Client: The target is a DUF4333 domain-containing protein from Actinomycetes: MSADSLEDQLADALEKDVGQRPDKVECSGDLEGEVGAEQRCSLTAGPDELGVDVTVTEVDGTDVDFDYVVDQMP

The starting nanobody, numbered sequentially, is: QVQLQESGGGLVQAGGSLRLSCAASGTTLRFYAVGWYRQAPGKEREFVAAIGANGNTDYADSVKGRFTISRDNAKNTVYLQMNSLKPEDTAVYYCAVSRYSRSGPSEPEYWGQGTQVTVSS

Predicted starting complex, target first:
Amino acid sequence: MSADSLEDQLADALEKDVGQRPDKVECSGDLEGEVGAEQRCSLTAGPDELGVDVTVTEVDGTDVDFDYVVDQMP
Amino acid sequence: QVQLQESGGGLVQAGGSLRLSCAASGTTLRFYAVGWYRQAPGKEREFVAAIGANGNTDYADSVKGRFTISRDNAKNTVYLQMNSLKPEDTAVYYCAVSRYSRSGPSEPEYWGQGTQVTVSS
């Protein structure tokens, strides 16, 4: 999964899960399509900038499911 | 500096109700899980209720059906509505914030100062 695709999918997941799409999501690189693969991203929402760790939880053909953990509060 | 401020505690007779509030400053709560914990004198701190960033709730068995946790992201505040209060509910109540993941909240990382709830018989 490319960094650009991951950024879009993480933004979609955040919007769906928490009811607000971040202003910006930036990921450090691609996310490998392999369970346990990790990527570091950040989100911007208003004055807040928060780190996010992404981990692949399931791969089903071309579909990659991931979990994310928002960093500790600043 | 992130700060959590509990309010709404007090003295109430058994069978009564209180609503606790946990307001955050210095950051948004929207992307985090928030929970309520309580500690009675001479006891360990125990879980009461939690609400995830996605709105999913969880409750200790001892409070199910009596307590309701909710969040108002526009006010950056989480509430605990406590109904049918019992003397056994007497404790200092703390709100706490956890990192949020899609599989559930992690251990609490920030704690408020606590608010006293006293239920008289």
């Amino acid at each position: 999964m490319s960094a650009d695709s991951l950024e879009d999918q993480l933004a979609d997941a955040l919007e769906k899960d928490v009811g607000q799409r971040p202003d910006k999501v930036e990921c450090s690189g691609d996310l490998e399509g392999e369970v346990g693969a990790e990527q570091r991203c950040s989100l911007t929402a208003g004055p807040d900038e928060l780190g996010v760790d992404v981990t692949v939880t399931e791969v089903d053909g071309t579909d990659v499911d991931f979990d994310y953990v928002v960093d500790q509060m600043p | 500096q992130v700060q959590l401020q509990e309010s709404g505690g007090g003295l109430v007779q058994a069978g009564g109700s209180l609503r606790l509030s946990c307001a955050a400053s210095g950051t948004t709560l929207r992307f985090y899980a928030v929970g309520w914990y309580r500690q009675a004198p001479g006891k360990e701190r125990e879980f009461v209720a939690a609400i995830g960033a996605n709105g999913n709730t969880d409750y200790a068995d001892s409070v199910k059906g009596r307590f309701t946790i909710s969040r108002d992201n526009a006010k950056n505040t989480v509430y605990l509505q406590m109904n049918s209060l019992k003397p056994e509910d007497t404790a200092v109540y703390y709100c706490a914030v956890s990192r949020y993941s899609r599989s559930g909240p992690s251990e609490p990382e920030y704690w408020g100062q606590g608010t006293q709830v006293t239920v008289s018989s």

Consultant: Every structure and outcome here is predicted; none comes from measurement.

Client: The first round is E109D in the nanobody's CDR3, where E109 has no reliable contacts because the starting design lacks a convincing pose. True or false: it strengthens predicted binding.

Consultant: True, greatly, and it is kept. D109 rests against target Q72 and makes a backbone hydrogen bond with it. The shorter side chain may fit better, though that hardly explains so large a gain.

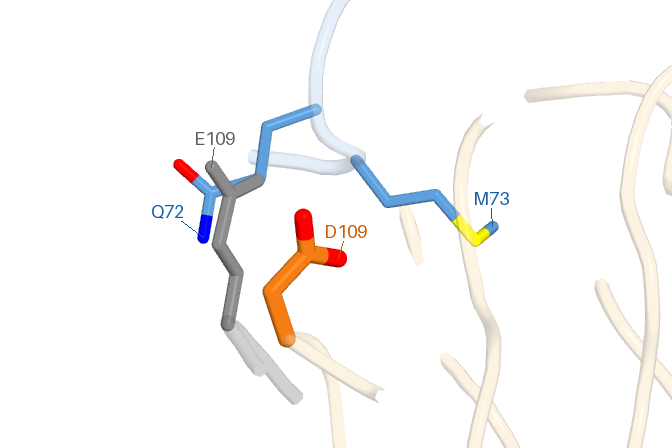
E109D near target Q72 and M73, with the old side chain gray, the new one orange and target residues blue. Only one of the repeated predictions is pictured each time, with dashes for its possible hydrogen bonds; the text follows the consensus of the predictions, so the two can differ.

Client: CDR3's Y100 touches target V18 and hydrogen-bonds to V70, backbone to backbone. Is Y100R predicted stronger or weaker than the best design so far?

Consultant: Weaker. R100 trades those contacts for target V69 and a salt bridge with D67. Charge apparently cannot replace the ring here.

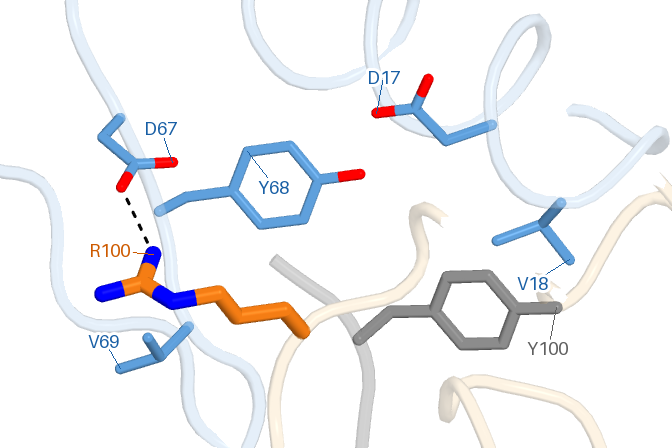
Y100R with target D17, V18, D67, Y68 and V69.

Client: Could Y100W, replacing that same tyrosine, weaken the interaction?

Consultant: Unlikely; predicted binding stays similar, so tyrosine remains. W100 loses the backbone bond but lies against target D17 and Y68, where its broad ring may compensate.

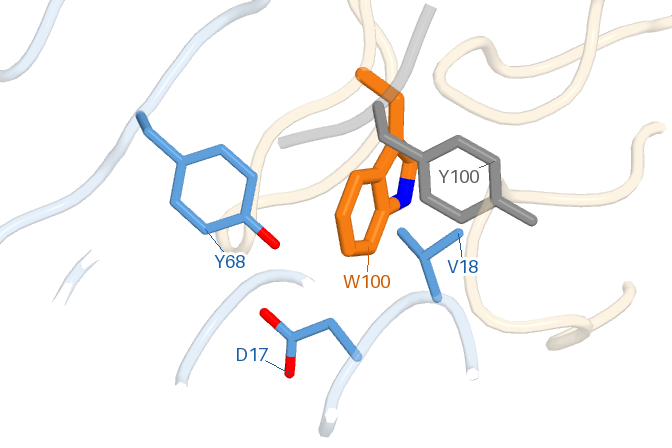
Y100W with target D17, V18 and Y68.

Client: CDR1's Y32 contacts target L50, V70 and M73 and hydrogen-bonds to D71's backbone. Does Y32D reduce affinity?

Consultant: Yes, predicted affinity drops sharply, and no credible pose remains. Burying a charge among hydrophobic residues, beside acidic D71, is probably costly.

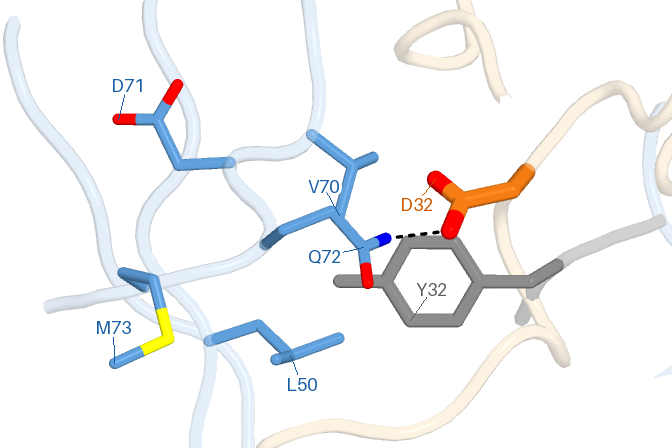
Y32D with target L50, V70, D71, Q72 and M73.

Client: True or false: Y32L, at that same site, strengthens binding.

Consultant: True, predicted binding improves, and leucine is carried forward. It nestles against target L50, V70 and D71, suggesting that hydrophobic fit matters more than tyrosine's hydrogen bond.

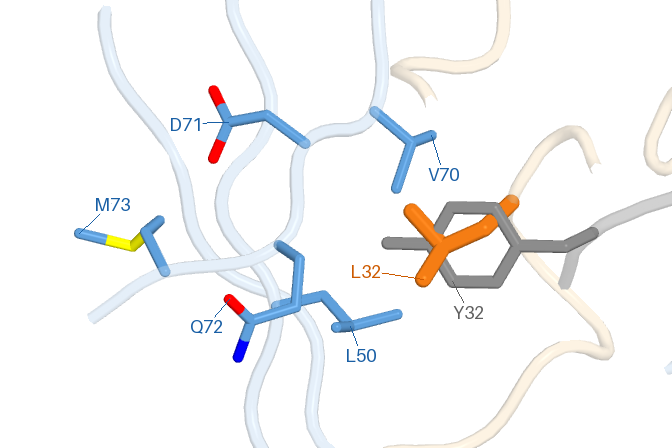
Y32L with target L50, V70, D71, Q72 and M73.

Client: CDR2's N54 only grazes target D17. Is N54L a stronger or weaker binder?

Consultant: Far weaker in the prediction, with no dependable pose. So light a contact doesn't explain that; perhaps the loop needs asparagine for its shape.

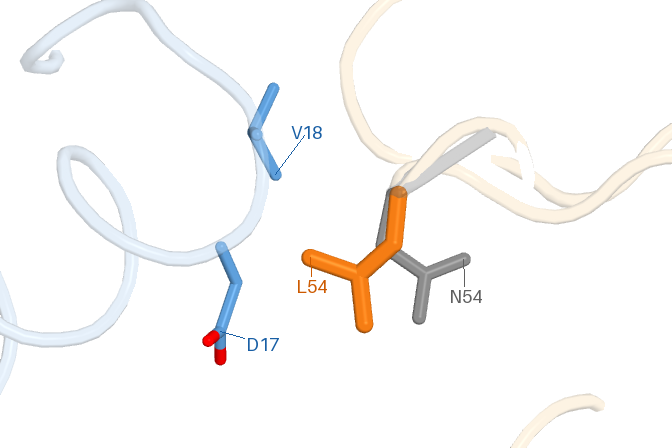
N54L laid onto the earlier design's pose, with target D17 and V18.

Client: CDR3's Y110 leans on target Q72. Could Y110L weaken the interaction?

Consultant: Unlikely; it is expected to stay similar, and is not kept. L110 makes no lasting target contact, so the ring probably contributes little.

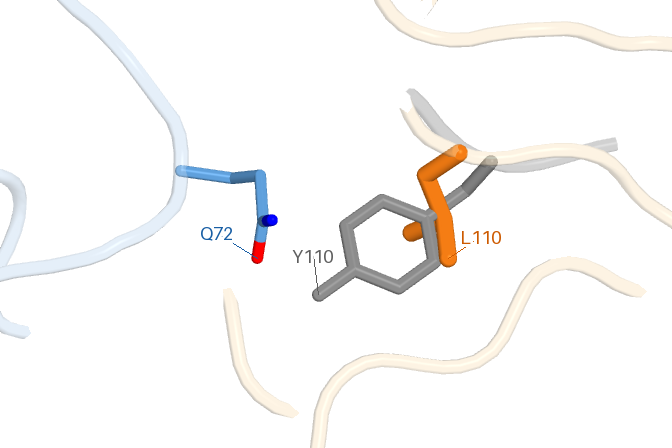
Y110L with target Q72.

Client: Nanobody Y100 now touches target Y68 and V70, retaining its backbone bond. Does Y100I reduce affinity?

Consultant: Yes, computed affinity falls steeply. I100 keeps the bond and the V70 contact but leaves Y68, while nanobody L32 loses its contacts. Hydrophobicity alone seems insufficient; the site appears to favor an aromatic ring.

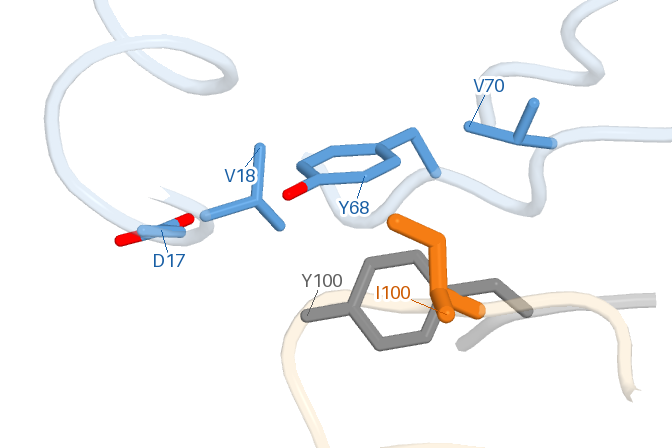
Y100I with target D17, V18, Y68 and V70.

Client: In CDR1, F31 contacts target V18, P22, L43, A45 and L50, while L32 contacts L50, V70 and D71. True or false: F31G with L32F strengthens binding.

Consultant: False; predicted binding gets much weaker, without a trustworthy pose. Removing F31's ring plausibly empties a hydrophobic pocket, but the two substitutions cannot be judged separately.

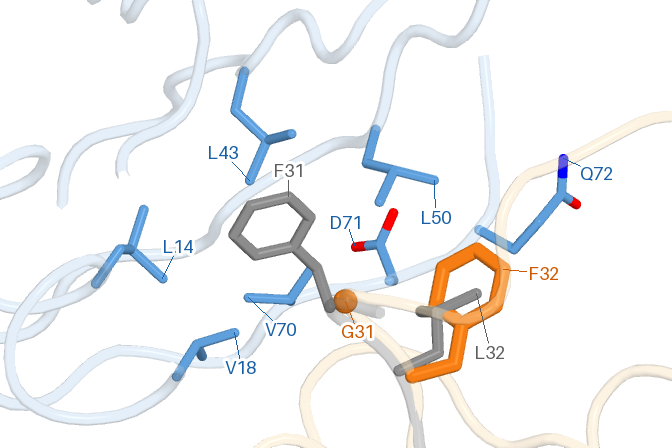
F31G and L32F laid onto the earlier design's pose, with target L14, V18, L43, L50 and V70.

Client: CDR2's A53 just brushes target V18. Is A53F stronger or weaker?

Consultant: Much weaker, by prediction, and the pose becomes uncertain. There may be no room for a ring.

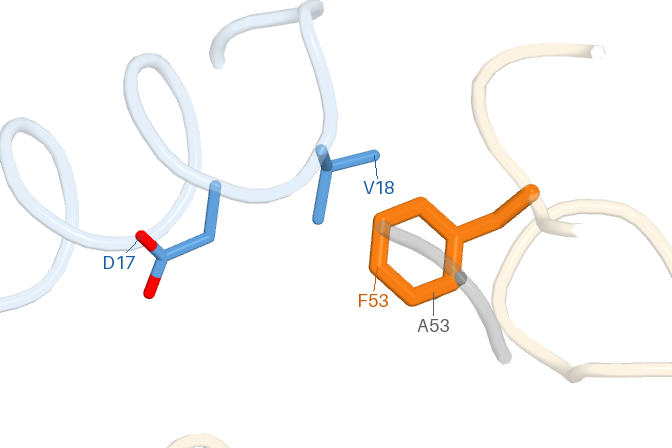
A53F with target D17 and V18.

Client: Could Y110F, again at the tyrosine against target Q72, weaken the interaction?

Consultant: Unlikely; modelled binding holds level, and tyrosine stays. F110 preserves the contact, so the hydroxyl looks dispensable.

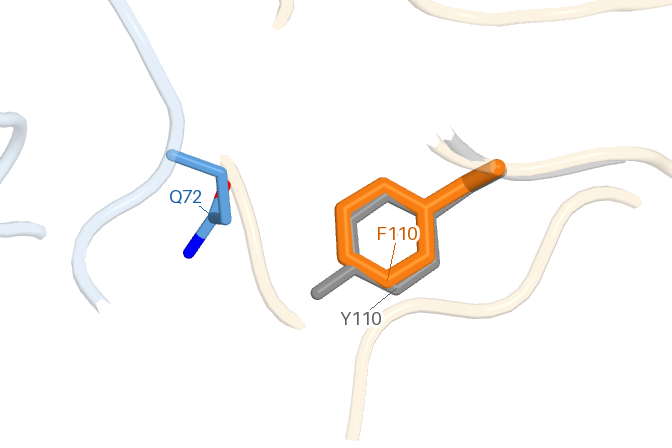
Y110F with target Q72.

Client: In CDR3, Y100 holds target Y68 and V70, while S106 has no consistent contact. Does Y100W with S106Y reduce affinity?

Consultant: No, predicted affinity increases, and both are adopted. W100 spans target V18 and Y68 with the V70 backbone bond intact, and Y106 reaches V69. Extra hydrophobic coverage may help. Y100W alone was neutral, but in an earlier design, so neither gets sole credit.

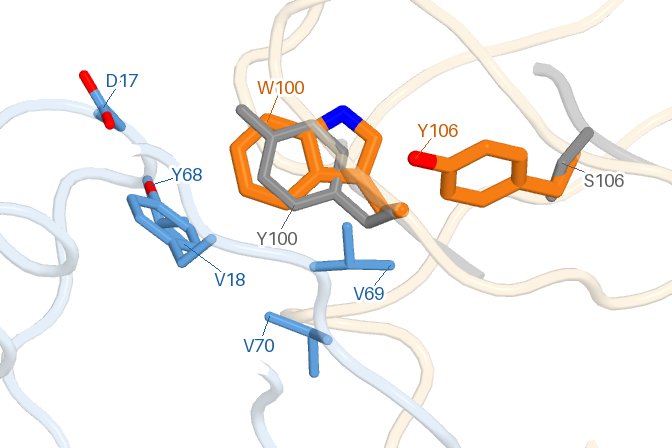
Y100W and S106Y with target D17, V18, Y68, V69 and V70.

Client: Nanobody L32 touches target L50, V70, D71 and Q72. Nanobody D109 hydrogen-bonds to Q72 but sits near D71's like charge. True or false: L32F with D109G strengthens binding.

Consultant: False; predicted binding weakens. F32 keeps the same partners, G109 loses contact, and nanobody W100 loses its backbone bond. Added bulk or the lost hold on Q72 could outweigh any relief from repulsion.

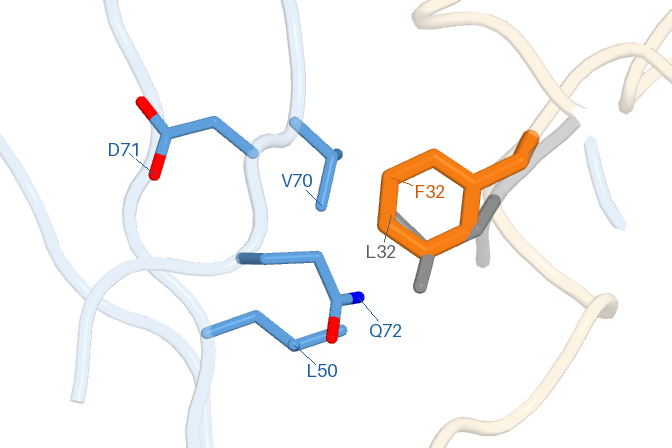
L32F with target L50, V70, D71 and Q72.

Client: CDR1's R30 rests on target Q20 and hydrogen-bonds to it. Is R30A stronger or weaker?

Consultant: Predicted stronger, so it joins the best design so far. A30 only skims target V18 and Q20, but nanobody F31 gains L14 and Q20, and T28 gains L50. Removing the long side chain may let the loop settle closer.

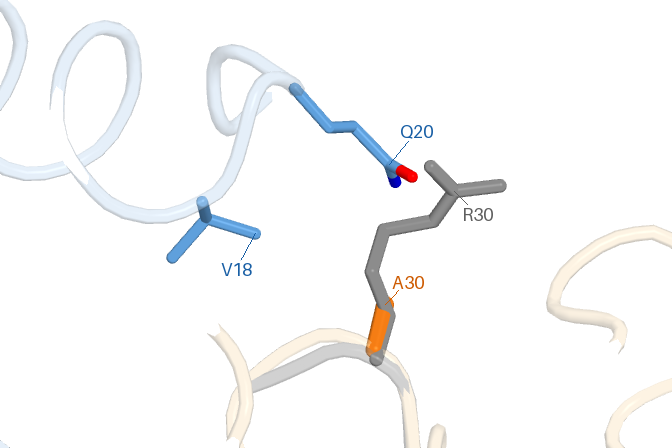
R30A with target V18 and Q20.

Client: CDR1's T27 hydrogen-bonds to target Q72, and CDR3's S101 touches V69. Could T27A with S101Q weaken the interaction?

Consultant: Yes, the prediction is weaker. A27 loses the bond. Q101 still meets target V69, but nanobody Y106 no longer does, and a new salt bridge from nanobody R99 to target D53 apparently doesn't compensate. Either substitution could be responsible.

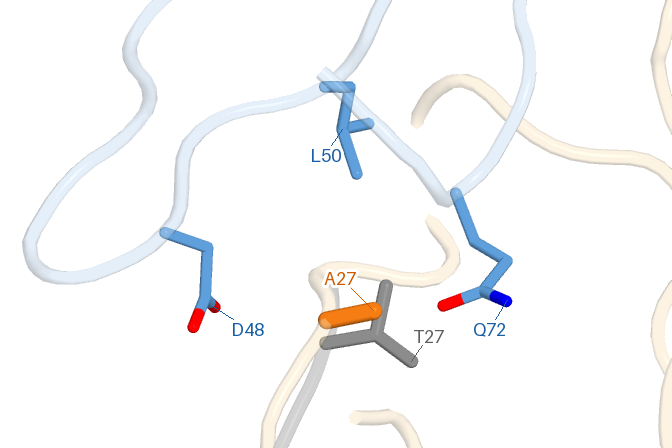
T27A with target D48, L50 and Q72.

Client: Nanobody A53 now sits against target V18. Does A53F reduce affinity in this setting?

Consultant: Yes, predicted affinity again plunges, with no reliable pose. That reinforces the inference that space is tight.

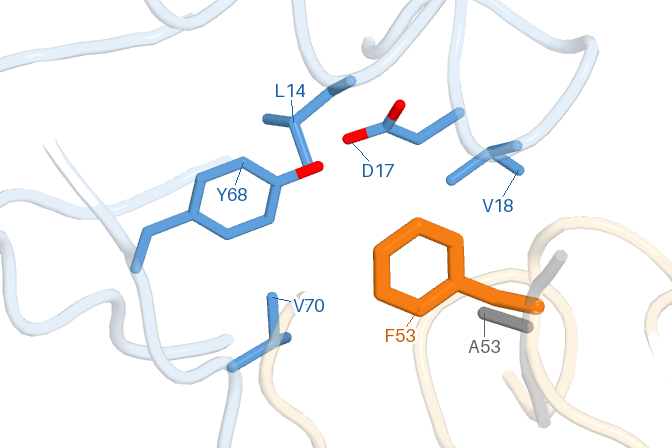
A53F with target L14, D17, V18, Y68 and V70.

Client: CDR1's G26 lightly touches target D48 and Q72. True or false: G26K strengthens binding.

Consultant: False; predicted binding is essentially unchanged, so glycine stays. K26 only grazes D48 and forms no salt bridge, probably leaving its charge in solvent.

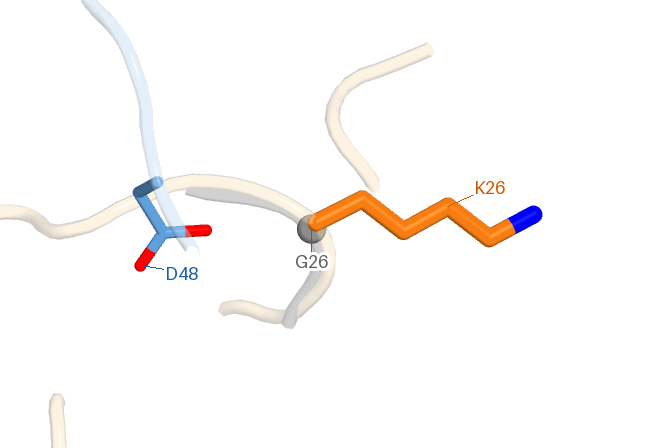
G26K with target D48.

Client: Nanobody S101 lies against target V69. Is S101P stronger or weaker?

Consultant: Predicted far weaker, with no convincing pose. Proline may distort the loop beside W100's backbone bond.

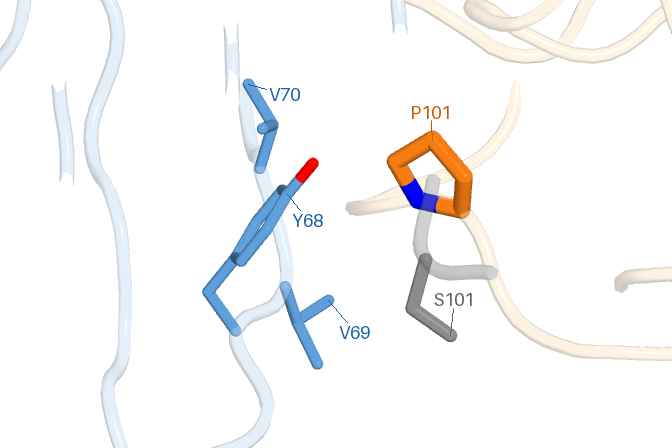
S101P laid onto the earlier design's pose, with target Y68, V69 and V70.

Client: Nanobody T27 hydrogen-bonds to target Q72, and CDR3's R102 forms salt bridges with D17 and D67. Could T27Q with R102H weaken the interaction?

Consultant: Unlikely; computed binding stays similar, and neither is kept. Q27 lies along target D48, L50 and Q72, while H102 hydrogen-bonds to D17. These contacts may offset the lost ones.

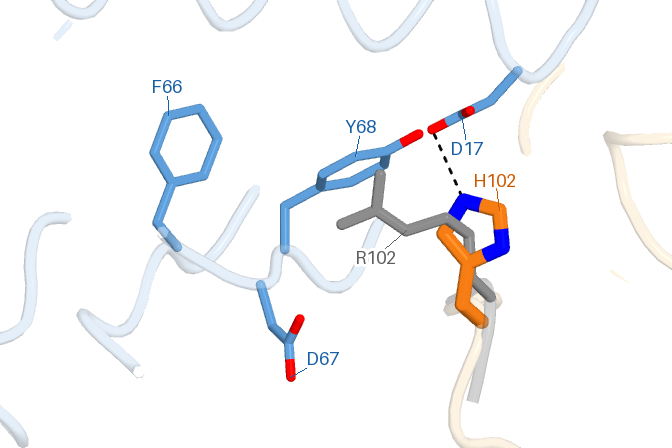
R102H with target D17, F66, D67 and Y68.

Client: Which design is best overall?

Consultant: The one carrying R30A, Y32L, Y100W, S106Y and E109D. It is predicted to bind far better than the start, with a confident interface: QVQLQESGGGLVQAGGSLRLSCAASGTTLAFLAVGWYRQAPGKEREFVAAIGANGNTDYADSVKGRFTISRDNAKNTVYLQMNSLKPEDTAVYYCAVSRWSRSGPYEPDYWGQGTQVTVSS

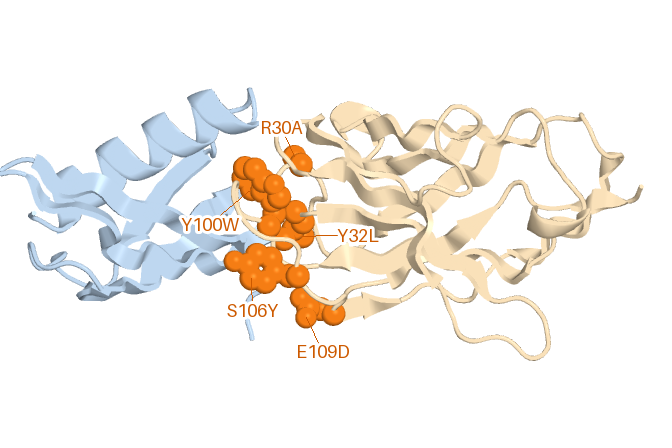
The final complex, target pale blue and nanobody pale orange, with side chains that differ from the start as orange spheres.

Client: What does this target want from a binder?

Consultant: The predictions favor hydrophobic coverage by CDR1 and CDR3. Nanobody F31 fills the patch around target L14, V18, P22, L43, A45 and L50, and leucine at 32 suits L50 and V70. Position 100 prefers an aromatic ring by target V18 and Y68, with its backbone paired to V70; the best combination has tryptophan there and Y106 on target V69.

Around that core, they favor alanine over arginine at nanobody position 30 and aspartate over glutamate at 109. Positions 26 and 110 look tolerant, and R102's salt bridges appear replaceable, at least alongside T27Q. They argue against aspartate at 32, arginine or isoleucine at 100, a bulky ring at 53, leucine at 54 and proline at 101, and probably against stripping away F31's ring.